The target is a protein annotated as a diguanylate cyclase/phosphodiesterase, possibly a single domain of it. The site comprises its N-terminal tail, the helix that follows and a loop from later in the chain. The binder is a 90-residue helical minibinder.

Target sequence: MTANTPASRKAKGRRLQQAVRQDLVDRLGIDPGDVQSTAMGQSGCDLYLSPAARTIFPFGVECKAQERIALPEWWRQCTANAEVEGLAPLLILKQSRREPLAVLRWSDLLALLRQMADLNAWGGLVSDGILTAAKYPDEFQILPLSSLAVHYRDHLCKRRF

Starting binder: MPKLSPEEMKEAEEIIDEFLDMLEDLEDPEFTLKDLAEHLDVLEKQVSPAFAGFIRELKEMVARGYTKEEMAERIRESIAVLRRMIEASR

In silico complex, binder last:
């Protein structure tokens, strides 16, 4: 049973876009002025990301809040929009009263996991700063912990997915 | 209310889901009571006669000029009634 009207569909779409935007602000610490929902019916990605936000979250987001999933069509739309912006495609699916699902390329997921593994290894090296210097004396400077973490993160976040 | 058949219990659960969706939509400032009335009109055509009264009551309240909060409260009450009917039917 589905009483899916155009107005209800628009309301659900607006709600999903704002929830995703808010998650980026709250969970990734992106400045609210660096991420905005685009107007419903506007062409292009569903979120505007400033250059600063793209260094943290390099994804072109498409949001679909519908009970019936048309994955091939939605994925094609998502990839096309993301490609125009030079971003990796990220499709968010939402059915009423269910947890949102994220659809992304398998290779992009693996790249994210590789990036997480590299950060954890780097964090360990930074925590053992003396050991790191002793092991790689010619290639490392001893820097404040916060500076090393920021430098490593900035390097990894500039990689394309 | 007579005990619901298994089919009627499933329909009641689906109606509850639609009412929960309406409650979410009503939280959107751009979703109007006219939009709610259109949603209710579509739902009324899909439900069996056993449940049509729930929908007609809500439509009449919109026509009488009830506010979004008043409509939301009535929808919550209707959900509670439907849940009790399901429980009573085992």
């Amino acid at each position: 049973m589905t009483a899916n009207t155009p107005a209800s569909r628009k309301a659900k779409g607006r709600r999903l876009q704002q929830a995703v935007r808010q998650d980026l602000v709250d969970r990734l610490g992106i400045d609210p002025g660096d991420v905005q929902s685009t107007a419903m019916g506007q062409s292009g990605c569903d979120l505007y990301l400033s250059p600063a936000a793209r260094t943290i979250f390099p994804f072109g987001v498409e949001c679909k809040a519908q009970e019936r999933i048309a994955l091939p069509e939605w994925w094609r739309q998502c990839t096309a929009n993301a490609e125009v912006e030079g971003l990796a495609p990220l499709l968010i699916l939402k059915q009423s009263r269910r947890e949102p699902l994220a659809v992304l390329r398998w290779s992009d997921l693996l790249a994210l996991l590789r990036q997480m593994a590299d950060l954890n290894a780097w964090g360990g090296l930074v925590s053992d700063g003396i050991l790191t210097a002793a092991k790689y004396p010619d290639e490392f400077q001893i820097l404040p912990l916060s500076s090393l973490a920021v430098h490593y993160r900035d390097h990894l976040c500039k990689r394309r997915f | 209310m007579p005990k619901l058949s298994p089919e009627e219990m499933k329909e009641a659960e689906e109606i509850i889901d639609e009412f929960l969706d309406m409650l979410e939509d009503l939280e959107d400032p751009e979703f109007t009571l006219k939009d709610l009335a259109e949603h209710l009109d579509v739902l009324e055509k899909q439900v069996s006669p056993a449940f049509a009264g729930f929908i007609r009551e809500l439509k009449e309240m919109v026509a009488r000029g009830y506010t979004k909060e008043e409509m939301a409260e009535r929808i919550r009450e209707s959900i509670a009634v439907l849940r009790r009917m399901i429980e009573a039917s085992r």

Every structure and outcome here is a computational prediction, and none comes from an assay. Each step makes substitutions in the parent, the best design so far.

## Step 1: D28S

The predicted binding call for D28S is a loss. In the parent, loop residue Asp28 rests against target Ala11 and forms a salt bridge with target Arg14. Serine is shorter and uncharged, so losing that pairing may be the cost, although the variant cannot be placed reliably on the target.

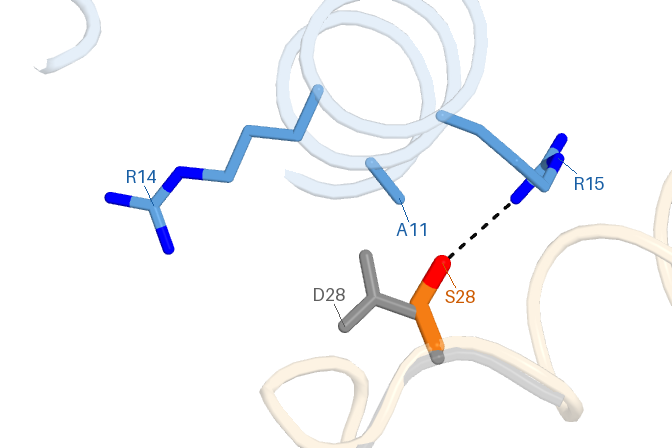
D28S near target Ala11, Arg14 and Arg15, with the old side chain gray, the new one orange and target residues blue. Here and below, any dashes link polar atoms that lie close in one sampled model; some don't hold up in repeat predictions, and the text doesn't count them.

## Step 2: E14D+D17W+D21V

In simulations, E14D+D17W+D21V is predicted to bind less favorably than the parent. Along binder helix 1, Glu14 touches target Met1, Asp17 and Asp21 pair with target Arg97, and Asp21 hydrogen-bonds to target Ser96. Tryptophan and valine remove acids facing a basic loop, a plausible cause, but the variant's placement is uncertain and no substitution is isolated.

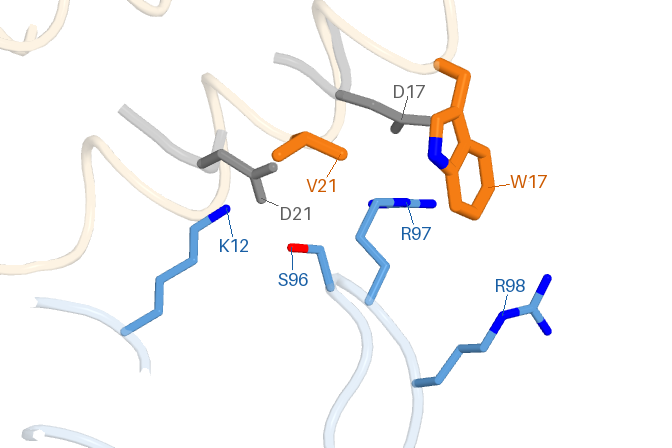
D21V and D17W near target Lys12, Ser96, Arg97 and Arg98.

## Step 3: E11L+L20M+L43P

Modeled next is E11L+L20M+L43P, which appears to impair binding severely. The parent's Glu11 touches target Met1, Leu20 meets target Arg97, and Leu43 lies against target Met1 and Ala3. No dependable complex emerges. Proline could disrupt binder helix 2, though the other substitutions may contribute.

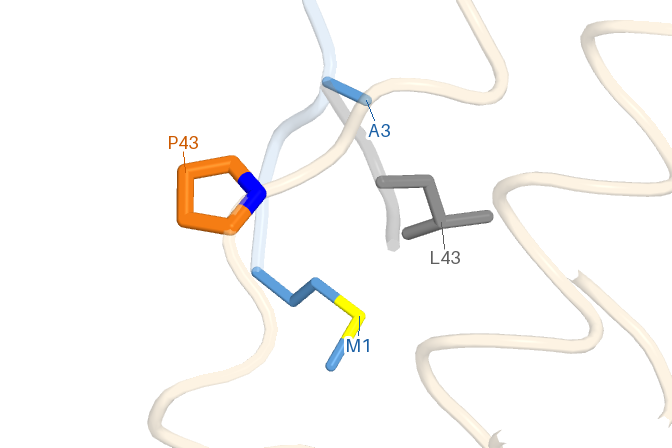
L43P laid onto the parent's pose, beside target Met1 and Ala3.

## Step 4: D17Y

For D17Y, the predicted call is essentially no change, and the parent stays. Tyr17 still leans on target Arg97, but without the aspartate's salt bridge or backbone hydrogen bond. Binder Asp21 also loses its bridge to Arg97, while binder Glu14 gains one. This exchange may explain why the acid at 17 seems dispensable.

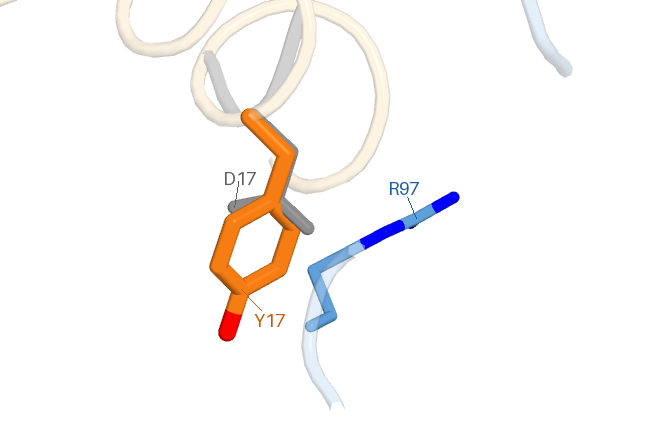
D17Y beside target Arg97, with the old binder laid onto the new pose.

## Step 5: H39S

The simulated H39S variant is predicted to bind more favorably and becomes the parent. His39, in helix 2, hydrogen-bonds to the backbone of target Ala3 and lies against Ala3 and Thr5, whereas Ser39 only grazes them. Reduced contact does not explain a gain, though a small side chain might let the target's tail settle more easily.

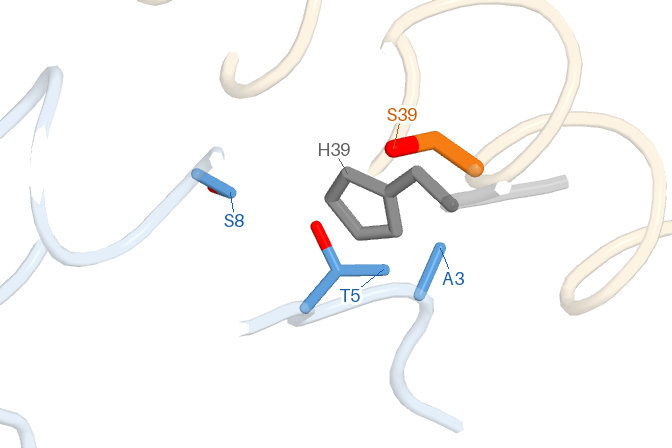
H39S near target Ala3, Thr5 and Ser8.

## Step 6: F31V

F31V, as modeled, appears to impair binding greatly. Phe31 extends from a binder loop to cover target Ala7, Ser8 and Ala11, small residues that leave room for a ring against the helix. Valine is hydrophobic too but probably lacks the reach, and the variant has no trustworthy placement.

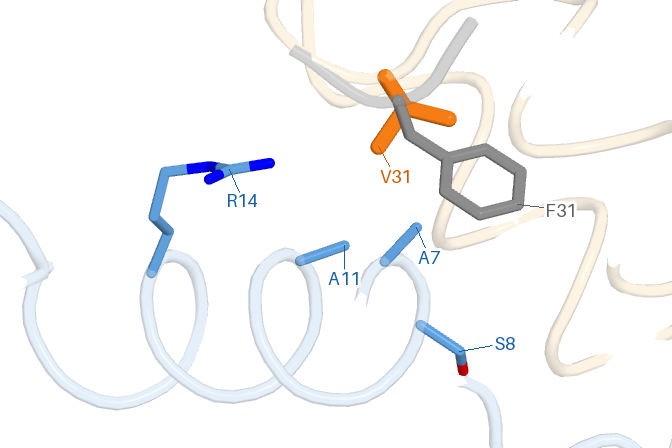
F31V near target Ala7, Ser8, Ala11 and Arg14.

## Step 7: D17G+D25N+S78T

The computed call for D17G+D25N+S78T is a gain, and all three are carried forward. Gly17 trades a salt bridge with target Arg97 for a backbone hydrogen bond. Asn25 gives up the aspartate's contacts with target Ser8 and Lys12, stays against Ala11, and hydrogen-bonds to Arg15 in place of a salt bridge. Binder position 78, in helix 4, makes no lasting target contact.

Meanwhile, binder Asp21 pairs with target Lys12, and binder Ser39 and Glu18 make new contacts with target Ala3. These adjustments may outweigh the lost charges, but no single substitution can be credited.

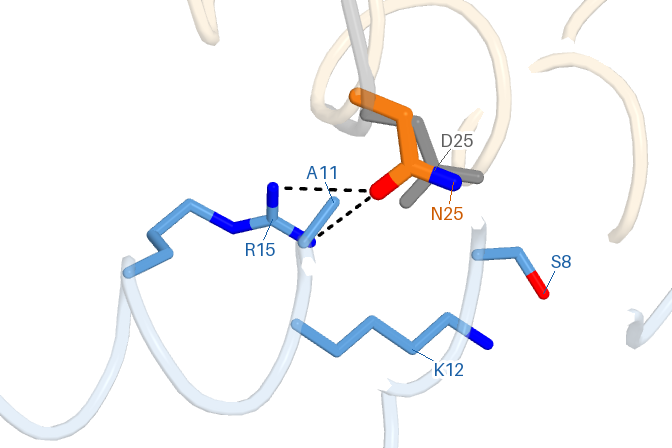
D25N near target Ser8, Ala11, Lys12 and Arg15.

## Step 8: M1L+L20E+L23I

From simulations of the complex, M1L+L20E+L23I is expected to bind more favorably than the parent and replaces it. Binder positions 1 and 23 have no persistent target contact, and Glu20, like the leucine, only brushes target Arg97. Binder Glu18 gains a salt bridge with Arg97, while binder Glu24 loses a backbone hydrogen bond to target Arg15. Extra negative charge near Arg97 could help, but direct contacts leave the gain largely unexplained.

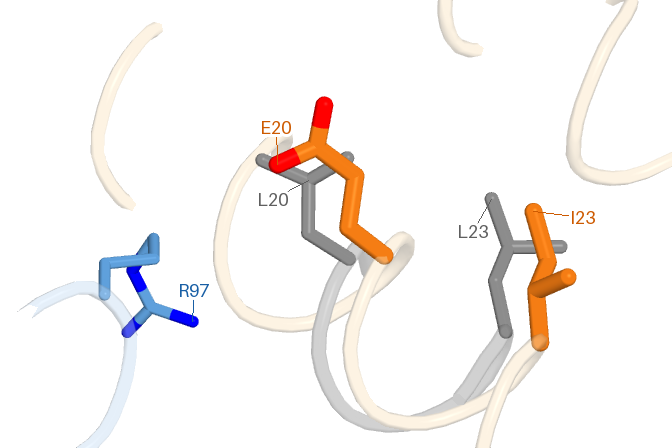
L20E and L23I, with target Arg97.

## Step 9: F31T

Modeled in this case is F31T, and it appears to weaken binding sharply. The ring's coverage of target Ala7, Ser8 and Ala11 gives way to glancing contact with Ala11 and Arg14. Since valine fares similarly, lost size and shape are a likelier cause than threonine's polarity.

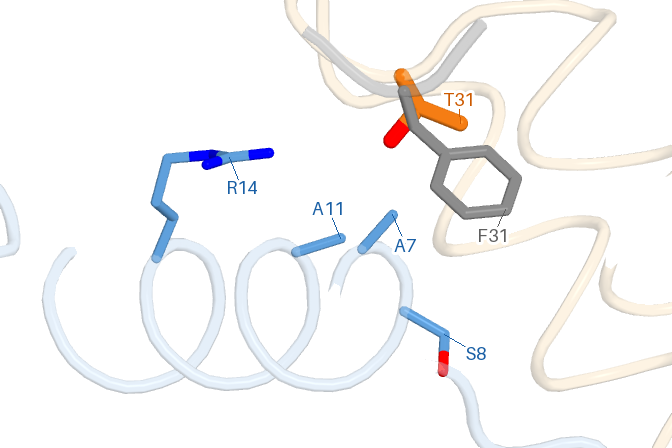
F31T near target Ala7, Ser8, Ala11 and Arg14.

## Step 10: E14A+D28L+E38K

The predicted call for E14A+D28L+E38K is a large loss. Ala14 still touches target Met1, and position 38 remains marginal at target Thr5. Leu28 lies against target Ala11, Arg14 and Arg15 but cannot form the Arg14 salt bridge, and binder Glu30 loses some contact with that arginine. The missing bridge echoes D28S, although all three substitutions make the binder less negative opposite a basic site.

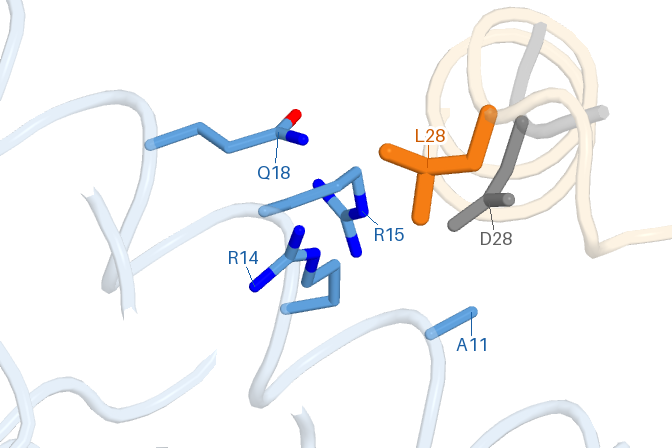
D28L near target Ala11, Arg14, Arg15 and Gln18.

## Step 11: D21W+E24A+L43A

The simulated D21W+E24A+L43A variant is predicted to bind far less favorably than the parent, with no reliable binding geometry. It removes Asp21, which links target Lys12, Ser96 and Arg97, and Glu24, which pairs with target Arg15. It also trims Leu43, which touches target Met1. Tryptophan seems ill-suited to the polar junction at 21, but any of these changes could contribute.

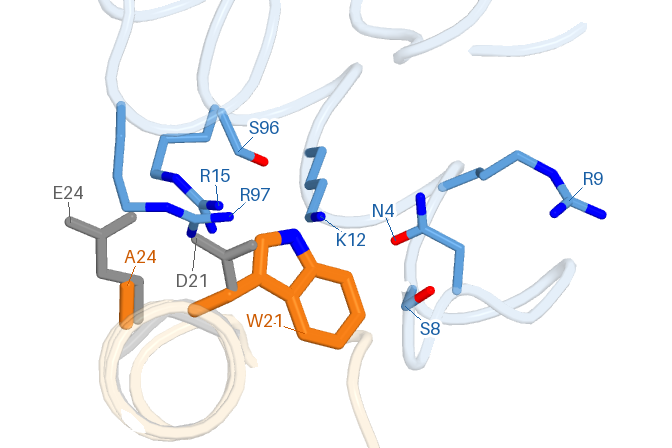
D21W and E24A laid onto the parent's pose, near target Lys12, Arg15, Ser96 and Arg97.

## Step 12: E18L+N25Y+F31Y

Modeling E18L+N25Y+F31Y suggests that it impairs binding heavily. Leu18 still touches target Met1 and Thr2 but loses the glutamate's bonds to the Ala3 backbone and Arg97. Tyr25 lies across target Ser8, Ala11 and Lys12 without hydrogen-bonding to Arg15, and Tyr31 no longer reaches Ala11. Binder Asp21 detaches from target Lys12 and Ser96. A new salt bridge from binder Glu27 to target Arg15 apparently cannot offset this disruption.

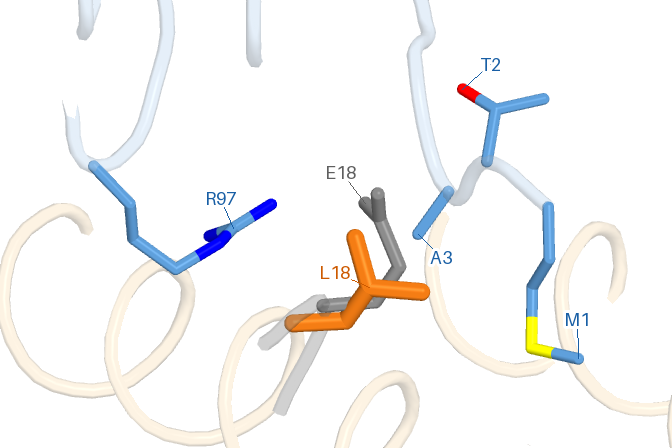
E18L near target Met1, Thr2, Ala3 and Arg97.

## Step 13: E24D

The computed call for E24D is about even, so the parent stays. The shorter acid in helix 1 still touches target Arg15 but loses the salt bridge. That particular bridge therefore seems to add little, at least while a negative charge remains nearby.

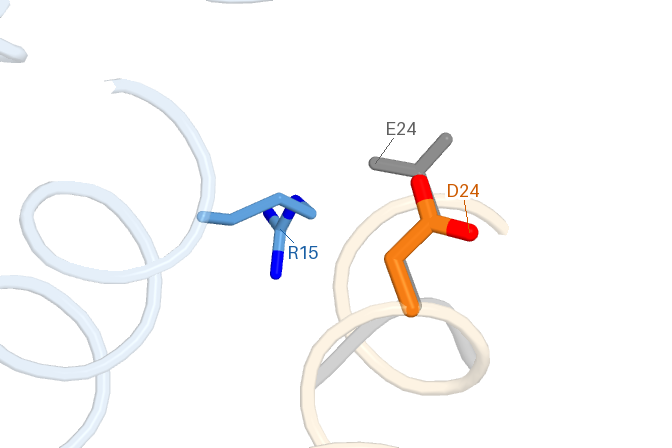
E24D beside target Arg15.

## Step 14: E11Q

In simulations, E11Q is predicted to bind about as favorably as the parent, which is retained. Glutamine rests against target Met1 as glutamate does. The side chains are similar in size, suggesting that this contact does not depend on charge.

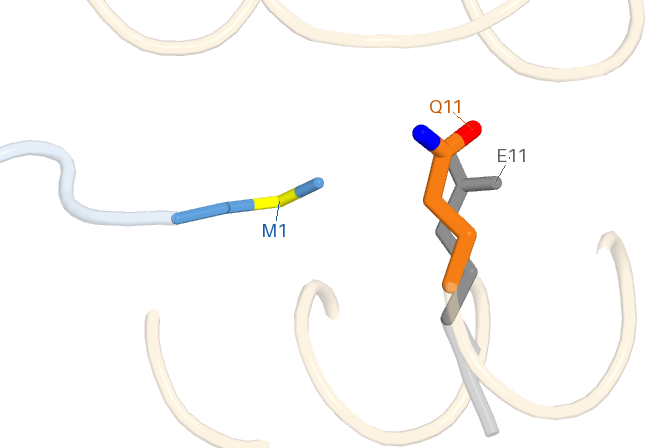
E11Q beside target Met1.

## Step 15: E18S+E30W+F31Y

Modeled here is E18S+E30W+F31Y, which appears to impair binding greatly. Ser18 only skims the target's tail and Arg97, where glutamate forms polar bonds. Trp30 touches target Arg14 without the former salt bridge, and binder Ser39 loses its hydrogen bond to target Ala3. Tyr31 keeps the phenylalanine's contacts, so the lost acids are the likelier cause, though tyrosine is never tested alone.

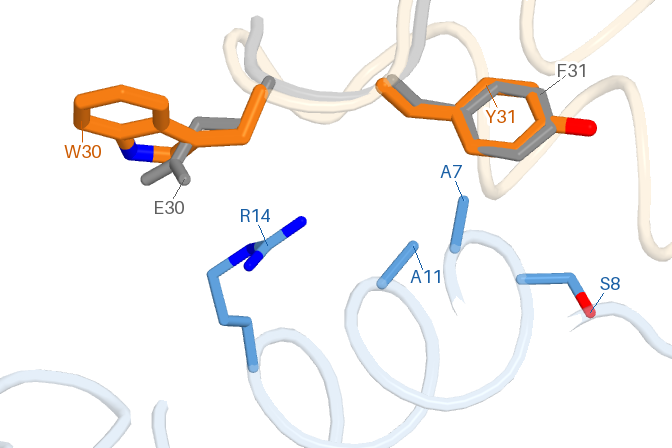
F31Y and E30W near target Ala7, Ser8, Ala11 and Arg14.

## Step 16: N25A

The predicted call for N25A is a large loss. Alanine cannot hydrogen-bond to target Arg15, and it meets target Ala7 instead of Ala11 as the binder shifts. Binder Glu11 and Ile15 leave target Met1, and binder Gly17 releases target Arg97, despite new contacts from binder Glu14 and Asp21. Asn25 thus seems to help hold helix 1 in register.

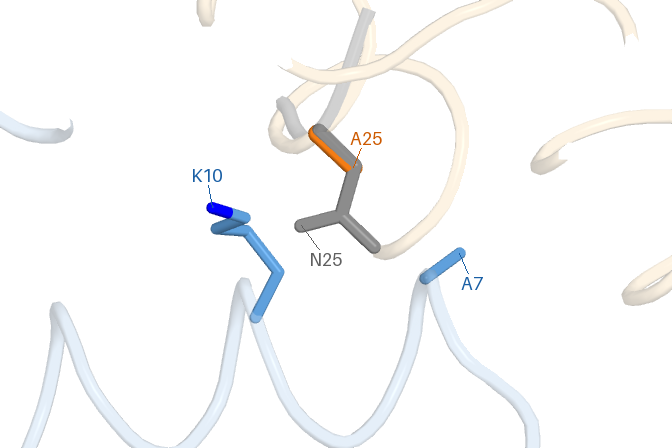
N25A near target Ala7 and Lys10, with the old binder laid onto the new pose.

## The resulting design

The best design comes from step 8 and carries M1L+D17G+L20E+L23I+D25N+H39S+S78T. It is predicted to bind far better than the start, with a confidently modeled interface.

Final binder: LPKLSPEEMKEAEEIIGEFEDMIENLEDPEFTLKDLAESLDVLEKQVSPAFAGFIRELKEMVARGYTKEEMAERIRETIAVLRRMIEASR

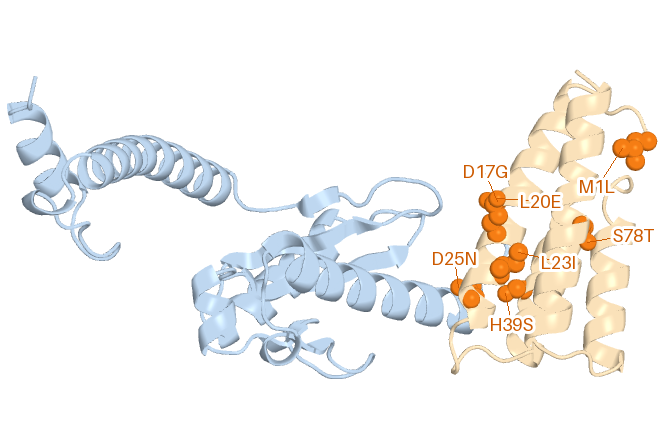
The whole final complex, with the target pale blue, the binder pale orange and side chains that differ from the start as orange spheres.

## What this target wants

The predictions favor a large ring at binder position 31, as in phenylalanine, covering target Ala7, Ser8 and Ala11. They favor a compact hydrogen-bonding residue such as Asn25 facing target Arg15, and an acid at 28 for target Arg14. Binder Glu18, Asp21 and Glu30 also look worth keeping opposite target Arg97, Lys12 and Arg14, although that evidence comes only from combined substitutions.

At the target's tail, serine is favored over histidine at binder position 39, while binder Ile15, Val42, Leu43 and Val47 supply a nonpolar surface for target Met1 and Ala3. Not every charge is needed: the models tolerate glutamine at 11, tyrosine or glycine at 17, and a shorter acid at 24.

The predictions argue against shrinking Phe31 or Asn25 and against neutralizing Asp28. More tentatively, they disfavor proline in helix 2 and hydrophobic replacements for the acids at 18, 21 and 30.